Client: Which surface of the target, the protein component of bacterial ribonuclease P, does my minibinder cover?

Target: MSESLKNSQQFGNVYKNGKSFANKYLVMYVCKNELSINRLGISVSKKVGNSVVRHRISRLIRESYRLNDSISNSGLDIVIVARAGSKGKNYSEISSALMHLAKLHKIISSSEPDRN

Starting binder: DEDEIWDHYMSNGDSPDFRKLNRALTLQFQVVDGDDVSASDRESKRREAERLLREVNGNEASERLARYLRRQLAQ

Here is the predicted structure of the unmutated complex.
């Protein structure tokens, strides 16, 4: 089960105290919290496009995160940032980028996503 | 081209250049899109990112990505 981050202070804490990895499409920050659930925040770069374009990318990220059962649910605040390079990308491309960062953060359960 | 330098970056985890590039990438986001970043904090982050990128010298691909990112920081 996960919740959303609610305000700029929660996002700011993750940016300040979290570990971060980036790739061409996304940045992922991960910070431990004191809860038994994960909280997810999504930010989309203004360079991605207008509000319609940004909302689409945000939705793809949220859907990818929600549908990936392998991401640990172990008390993490997670912020995912869509960089300008994510403009125009489809679900498969966004999902692959997200899982790459989750692997770098070592928050994927025992599955090995690059085995195939 | 651009995809090639990113692919190289993604394959070189845990090197000194990877850590510098990764830190600079996260600082660049805060410089460009940070909502709660003051003008002085923004300038401090820009200077740190630029310093890290200038220190990248381990291989040609890493240096190419560092130059690309420095151009983005200037704009």
């Amino acid at each position: 089960m996960s919740e959303s981050l609610k305000n700029s202070q929660q996002f700011g804490n993750v940016y300040k105290n979290g570990k971060s990895f980036a790739n061409k499409y996304l940045v992922m920050y991960v910070c431990k919290n004191e809860l038994s659930i994960n909280r997810l925040g999504i930010s989309v770069s203004k360079k991605v496009g207008n509000s319609v374009v940004r909302h689409r990318i945000s939705r793809l990220i949220r859907e990818s995160y929600r549908l990936n059962d392998s991401i640990s649910n172990s008390g993490l605040d997670i912020v995912i940032v869509a960089r300008a390079g994510s403009k125009g990308k489809n679900y498969s491309e966004i999902s692959s980028a997200l899982m790459h960062l989750a692997k770098l953060h070592k928050i994927i359960s025992s599955s090995e996503p690059d085995r195939n | 081209d651009e995809d090639e330098i990113w692919d190289h970056y993604m394959s070189n985890g845990d090197s000194p250049d990877f850590r510098k590039l990764n830190r600079a990438l996260t600082l660049q986001f805060q410089v460009v899109d940070g909502d709660d970043v003051s003008a002085s904090d923004r300038e401090s982050k820009r200077r740190e990112a630029e310093r890290l990128l200038r220190e990248v010298n381990g291989n040609e691909a890493s240096e190419r990505l560092a130059r690309y990112l420095r151009r983005q920081l200037a704009q």

Consultant: It covers a patch of strands edged by loops and helices. The binder's first helix lies by the target's Asn23, Lys24 and His100, while its second crosses from the strand at Ser20 to Ala22 toward Ser45 and Arg83. All structures and outcomes here are computed predictions, not assay measurements.

Client: What does D7A + M10R do in the first round?

Consultant: It is predicted to boost binding and becomes the current lead. In the first helix, Arg10 keeps methionine's contact with the target's His100 and trades packing on Asn23 for a hydrogen bond to Ser96. Binder position 7 has no lasting contact either way. The new bond may help, but neither substitution is tested alone.

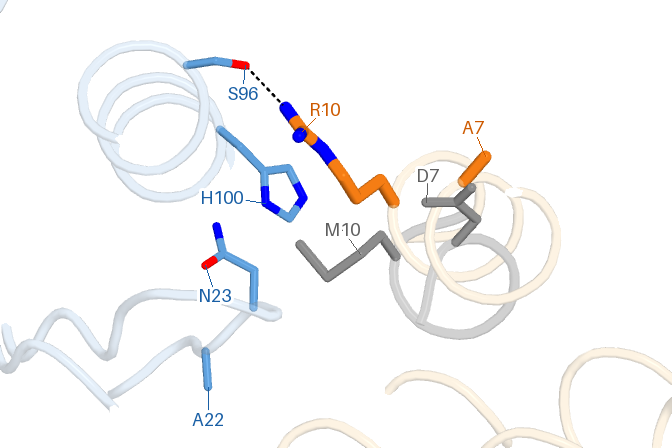
D7A + M10R near the target's Asn23, Ser96 and His100, with old side chains gray, new ones orange and target residues blue. Each close-up shows one of several predicted models, with close polar atoms joined by dashes; the text follows the consensus of the predictions, so the two can differ.

Client: And F29V + G34M?

Consultant: This pair is predicted to bind better and is carried forward. In the second helix, the smaller Val29 rests on the target's Val27 and Arg83, where phenylalanine met Val81. Met34, in the following loop, reaches the target's Tyr15, which glycine did not. The binder's Asp33 also gains contacts with Arg83 and the Ala84 backbone, and its Asp35 with Lys46, suggesting a closer fit.

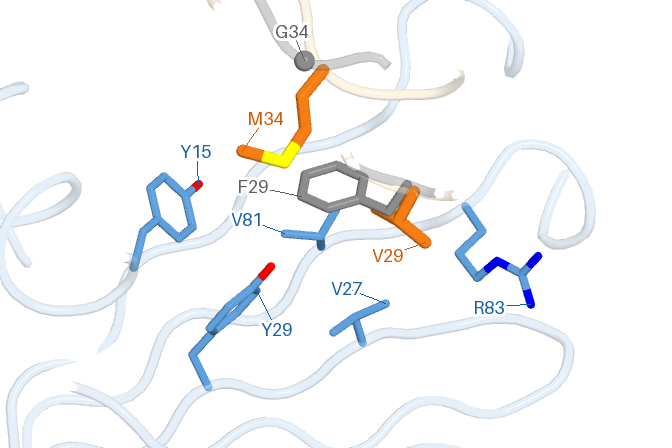
F29V + G34M beside the target's Tyr15, Val27, Val81 and Arg83.

Client: How about R10Y + L25T + M34F?

Consultant: Binding is predicted to be far worse, with no reliable placement on the target. In the lead, Arg10 bonds to the target's Ser96, Leu25 covers Ala22 and Met34 meets Tyr15. Two flexible chains become rigid rings and a leucine becomes smaller and more polar, but the blame cannot be assigned.

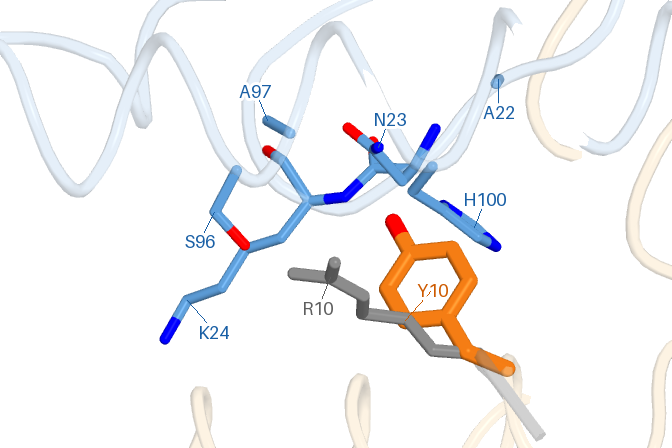
R10Y overlaid on the lead's pose, near the target's Asn23, Ser96 and His100.

Client: What about T26V?

Consultant: It is expected to help, and it joins the lead. Thr26, in the second helix, hydrogen-bonds to the target's Ser20 and packs against Tyr29, whereas valine packs against both. A methyl replaces the hydroxyl with little change in shape, so nonpolar contact seems worth more here than that bond.

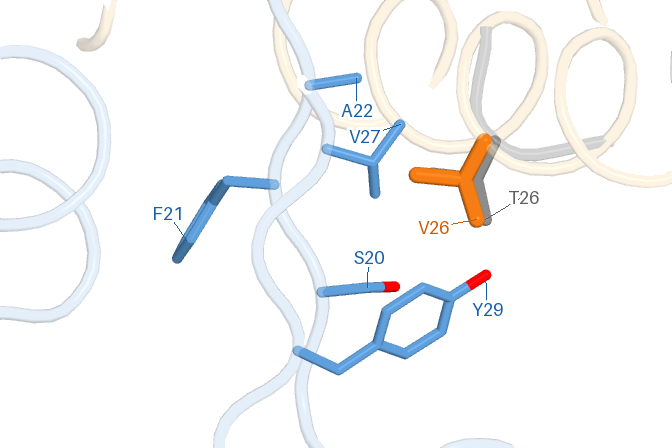
T26V beside the target's Ser20 and Tyr29.

Client: And Q30E?

Consultant: Predicted binding is about the same, so the lead stands. Glutamine and glutamate both hydrogen-bond to the target's Tyr29, whose hydroxyl can partner either. The binder's Val29 adds a contact with Val81, without evident benefit.

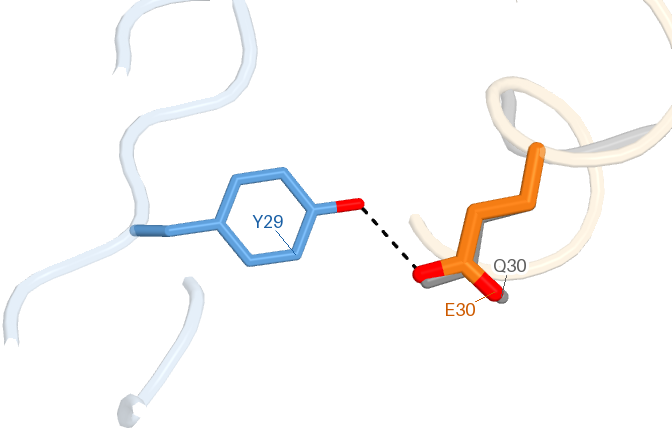
Q30E beside the target's Tyr29.

Client: What does M34L do?

Consultant: It is expected to make little difference and is not kept. Leucine lies against the target's Tyr15 and Val81, just as methionine does in the current lead, so one hydrophobic chain seems to stand in for the other.

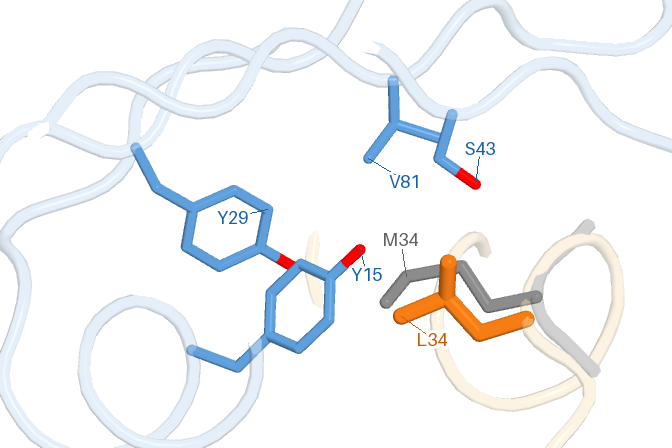
M34L near the target's Tyr15 and Val81.

Client: What happens with W6D + D33A + M34E?

Consultant: That is predicted to impair binding severely, and no dependable complex emerges. The substitutions remove the ring lying on the target's Asn23 and Lys24, delete the carboxylate bonding to Ser45 and the Ala84 backbone, and put a charge where methionine meets Tyr15 and Val81. Any of these could contribute.

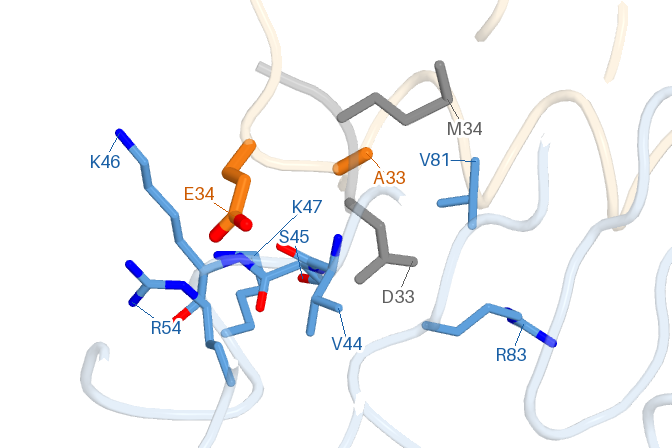
D33A + M34E overlaid on the lead's pose, near the target's Ser45, Val81 and Arg83.

Client: And W6F?

Consultant: It is predicted to diminish binding. Tryptophan spans the target's Asn23 and Lys24, while phenylalanine reaches only Lys24. The binder's Tyr9 also loses touch with Asn23, though its Glu2 picks up Lys24. The smaller ring probably gives up surface without offering a polar group in return.

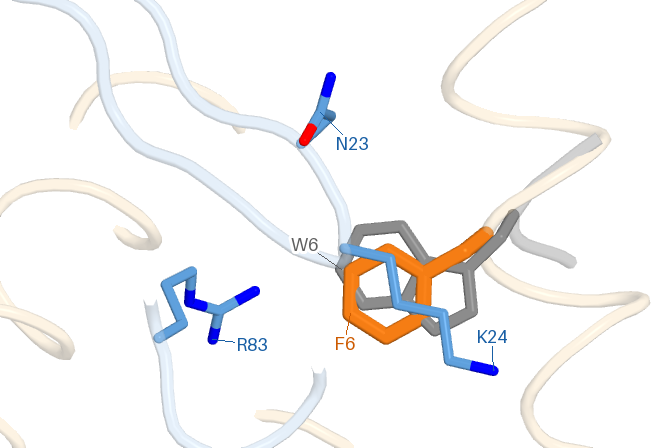
W6F beside the target's Asn23, Lys24 and Arg83.

Client: How does W6Q + Q30Y + D35E fare?

Consultant: It is predicted to bind much worse, and its position on the target is uncertain. Binder position 6 loses its ring, a bulky tyrosine replaces the glutamine bonded to the target's Tyr29, and the acid paired with Lys46 grows longer. Their effects cannot be separated.

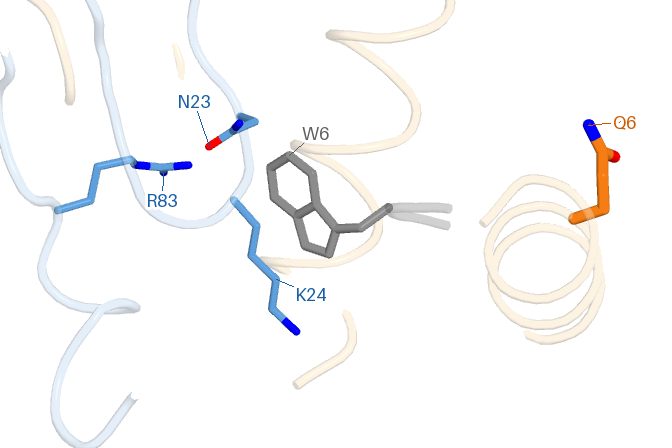
W6Q overlaid on the lead's pose, near the target's Asn23, Lys24 and Arg83.

Client: What about Y9I?

Consultant: This is expected to hurt badly. Tyr9, in the first helix, hydrogen-bonds to the backbone of the target's Ala22 and packs against Asn23. Isoleucine, shorter and without a hydroxyl, keeps neither contact. The neighboring Arg10 also loses its bonds to the target's Ser96, so the tyrosine may help position this helix.

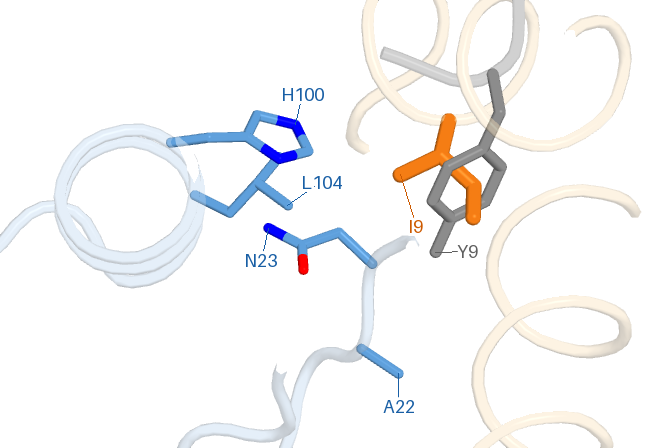
Y9I near the target's Ala22, Asn23 and His100.

Client: And N22M + D33V + D35M?

Consultant: Together they are predicted to diminish binding sharply, leaving no trustworthy binding mode. In the lead, Asn22 bonds to the backbone of the target's Ser20 and Ala22, Asp33 bonds to Ser45 and Ala84, and Asp35 forms a salt bridge with Lys46. Hydrophobic side chains cannot replace those interactions, which plausibly explains the combined loss.

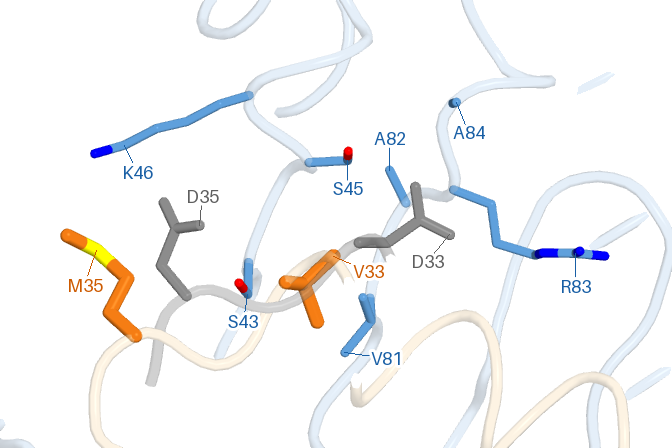
D33V + D35M overlaid on the lead's pose, near the target's Ser45, Lys46 and Ala84.

Client: What does M34G do?

Consultant: It leaves predicted binding roughly unchanged, and the lead keeps methionine. Contact with the target's Tyr15 and Val81 disappears, as do the binder's Asp33 bond to Ala84 and Asp35 packing on Lys46. These seem dispensable, hinting that F29V mattered more than G34M in their shared round.

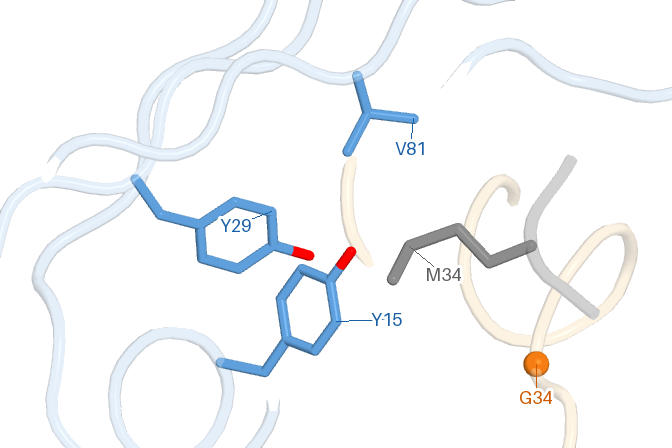
M34G near the target's Tyr15 and Val81.

Client: How about Y9R + M34A?

Consultant: The pair is predicted to impair binding greatly. Arg9 preserves the bond to the target's Ala22 backbone but not the packing on Asn23, and Ala34 loses Tyr15 and Val81. The binder's Asp3 salt bridge to Lys24 and Arg10 bonds to Ser96 also vanish. Since glycine is tolerated at 34, suspicion falls on position 9, where a hydrogen bond without the ring may not suffice.

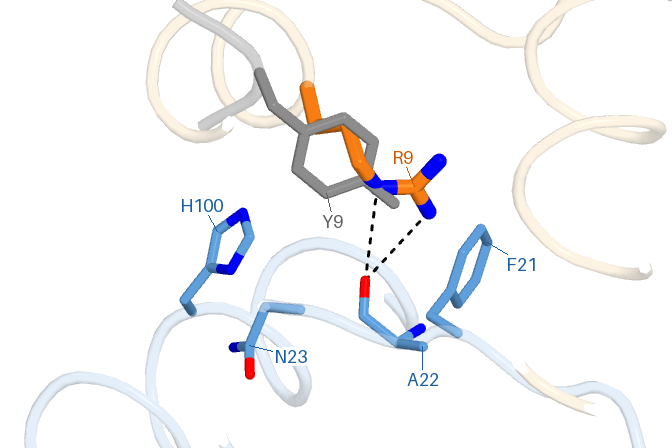
Y9R near the target's Ala22, Asn23 and His100.

Client: And W6Y + R10E + D36V?

Consultant: This set is predicted to improve binding and becomes the current lead. Tyr6 keeps the target's Lys24 and, although both it and Tyr9 come away from Asn23, adds a hydrogen bond to Arg83 that phenylalanine could not make. Glu10 gives up the target's Ser96 but nestles against Asn23, Lys24 and His100, bonding to the Lys24 backbone and, through its own backbone, to His100. An acid may suit these basic surroundings. Loop position 36 only grazes the target's Tyr15, before and after. The credit belongs to the set.

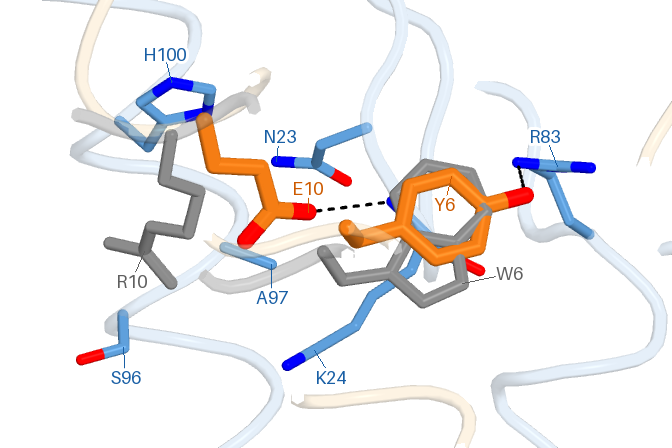
W6Y + R10E among the target's Asn23, Lys24, Arg83 and His100.

Client: What about E10D + F18M + V26M?

Consultant: It is expected to hurt greatly, and the binder finds no convincing placement. Aspartate shortens the reach toward the target's Lys24, Met18 removes the ring lying on Phe21 and Leu104, and Met26 puts a longer chain against Ser20. Each could spoil the fit.

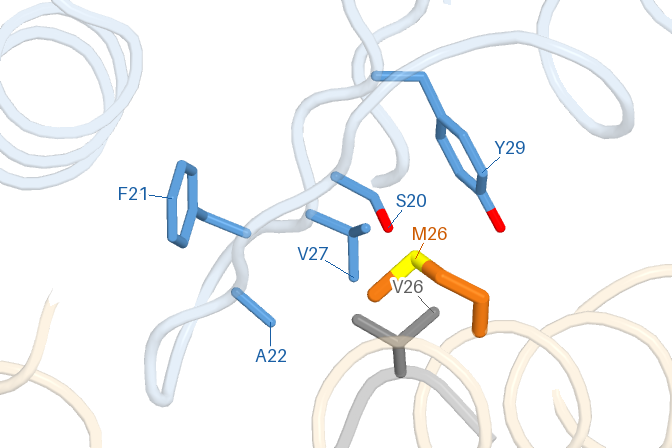
V26M near the target's Ser20, Phe21 and Tyr29.

Client: And Y6W + N22Q + M34I?

Consultant: This variant is predicted to bind far worse. Gln22 still touches the target's Phe21 but loses both backbone bonds, to Ser20 and Ala22, perhaps because it is one carbon too long. Trp6 trades the Arg83 bond for Asn23 packing, Ile34 swaps the target's Val81 for Tyr29, and the binder's Glu10 loses Asn23 and Lys24. New packing elsewhere does not appear to compensate, and no single cause is isolated.

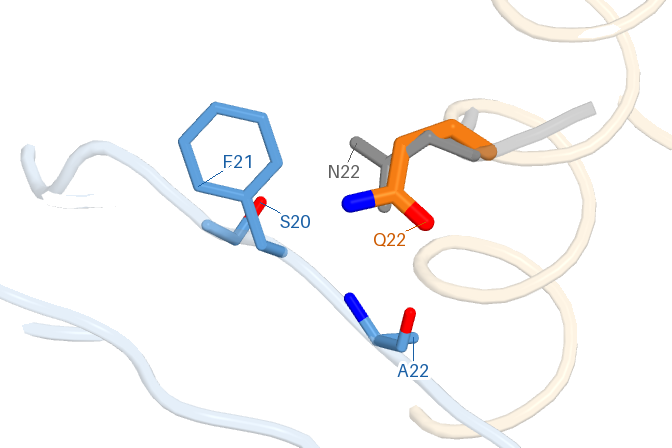
N22Q beside the target's Ser20, Phe21 and Ala22.

Client: How does F18L + Q28I + Q30P fare?

Consultant: It is predicted to impair binding heavily. All three second-helix positions lose touch with the target: 18 with Phe21 and Leu104, 30 with Tyr29, and 28 with Arg83, which it only brushed. Proline may also distort the helix, consistent with the rearranged contacts of the binder's Val32 and Asp33.

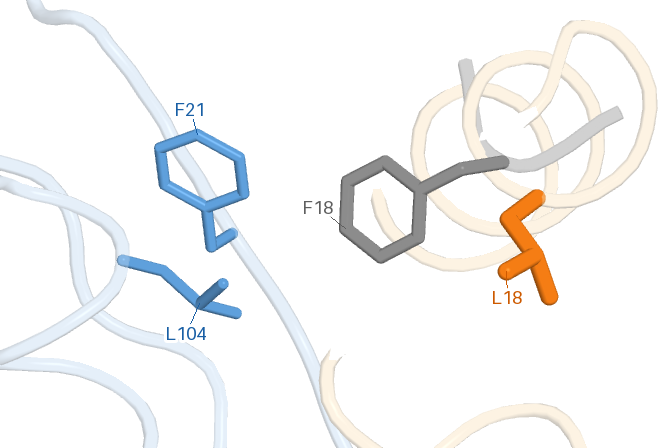
F18L near the target's Phe21 and Leu104.

Client: What does E10S do?

Consultant: It is predicted to diminish binding. Serine keeps the contacts with the target's His100 but cannot reach Asn23 or Lys24, and the binder's Glu2 meeting Lys24 does not make up for it. Glutamate's length, and perhaps its charge, seems to matter.

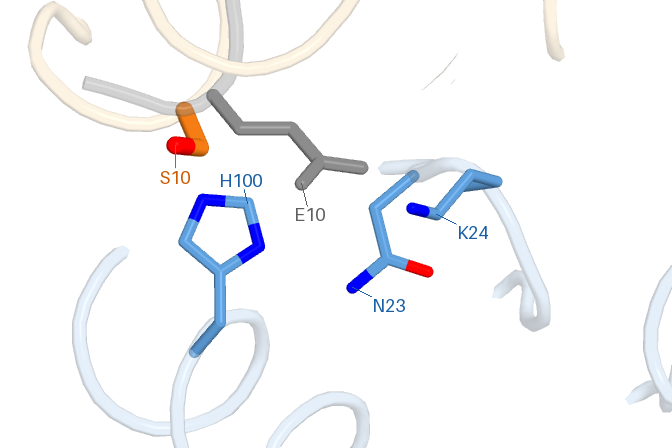
E10S beside the target's Asn23, Lys24 and His100.

Client: And V37F?

Consultant: It is predicted to boost binding and is kept. Neither side chain at this binder loop position makes lasting contact with the target, so the contacts do not explain the gain.

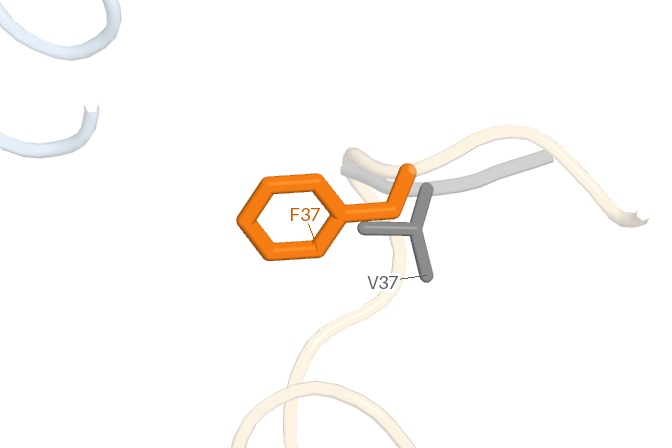
V37F, with no target residue close enough to be drawn.

Client: Which design is best overall?

Consultant: That one, carrying W6Y + D7A + M10E + T26V + F29V + G34M + D36V + V37F. It is predicted to bind far better than the start, with a confidently modelled interface.

Final binder: DEDEIYAHYESNGDSPDFRKLNRALVLQVQVVDMDVFSASDRESKRREAERLLREVNGNEASERLARYLRRQLAQ

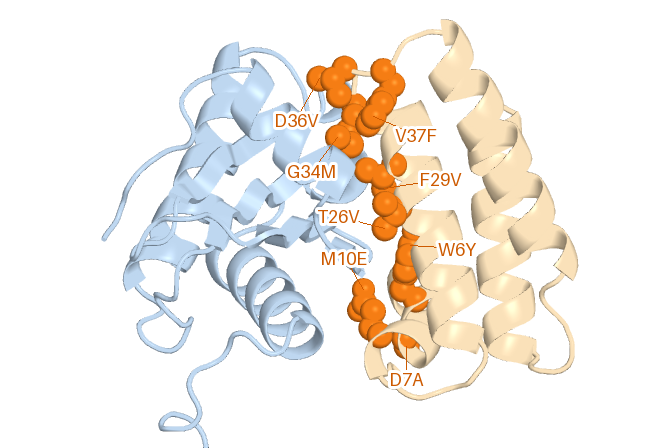
The final complex, with the target pale blue, the binder pale orange and side chains that differ from the start as orange spheres.

Client: So what does this target want from a binder?

Consultant: In the first helix, the predictions favor Tyr9 against the target's Ala22 backbone, glutamate at 10 reaching Asn23 and Lys24, and a ring with a polar group at 6. In the second, they favor valine at 26 and probably at 29, packed on the target's strands. They also favor keeping Phe18 on the target's Phe21 and Leu104, Asn22 on the strand backbone, Asp33 on Ser45 and Asp35 on Lys46, though those are only changed in combination.

Binder position 30 accepts glutamine or glutamate, and 34 accepts methionine, leucine or glycine. Phe37 is favored for unclear reasons. The predictions argue against replacing Tyr9, shortening Glu10 or putting phenylalanine at 6 and, less directly, against proline in the second helix or hydrophobic replacements for the polar anchors.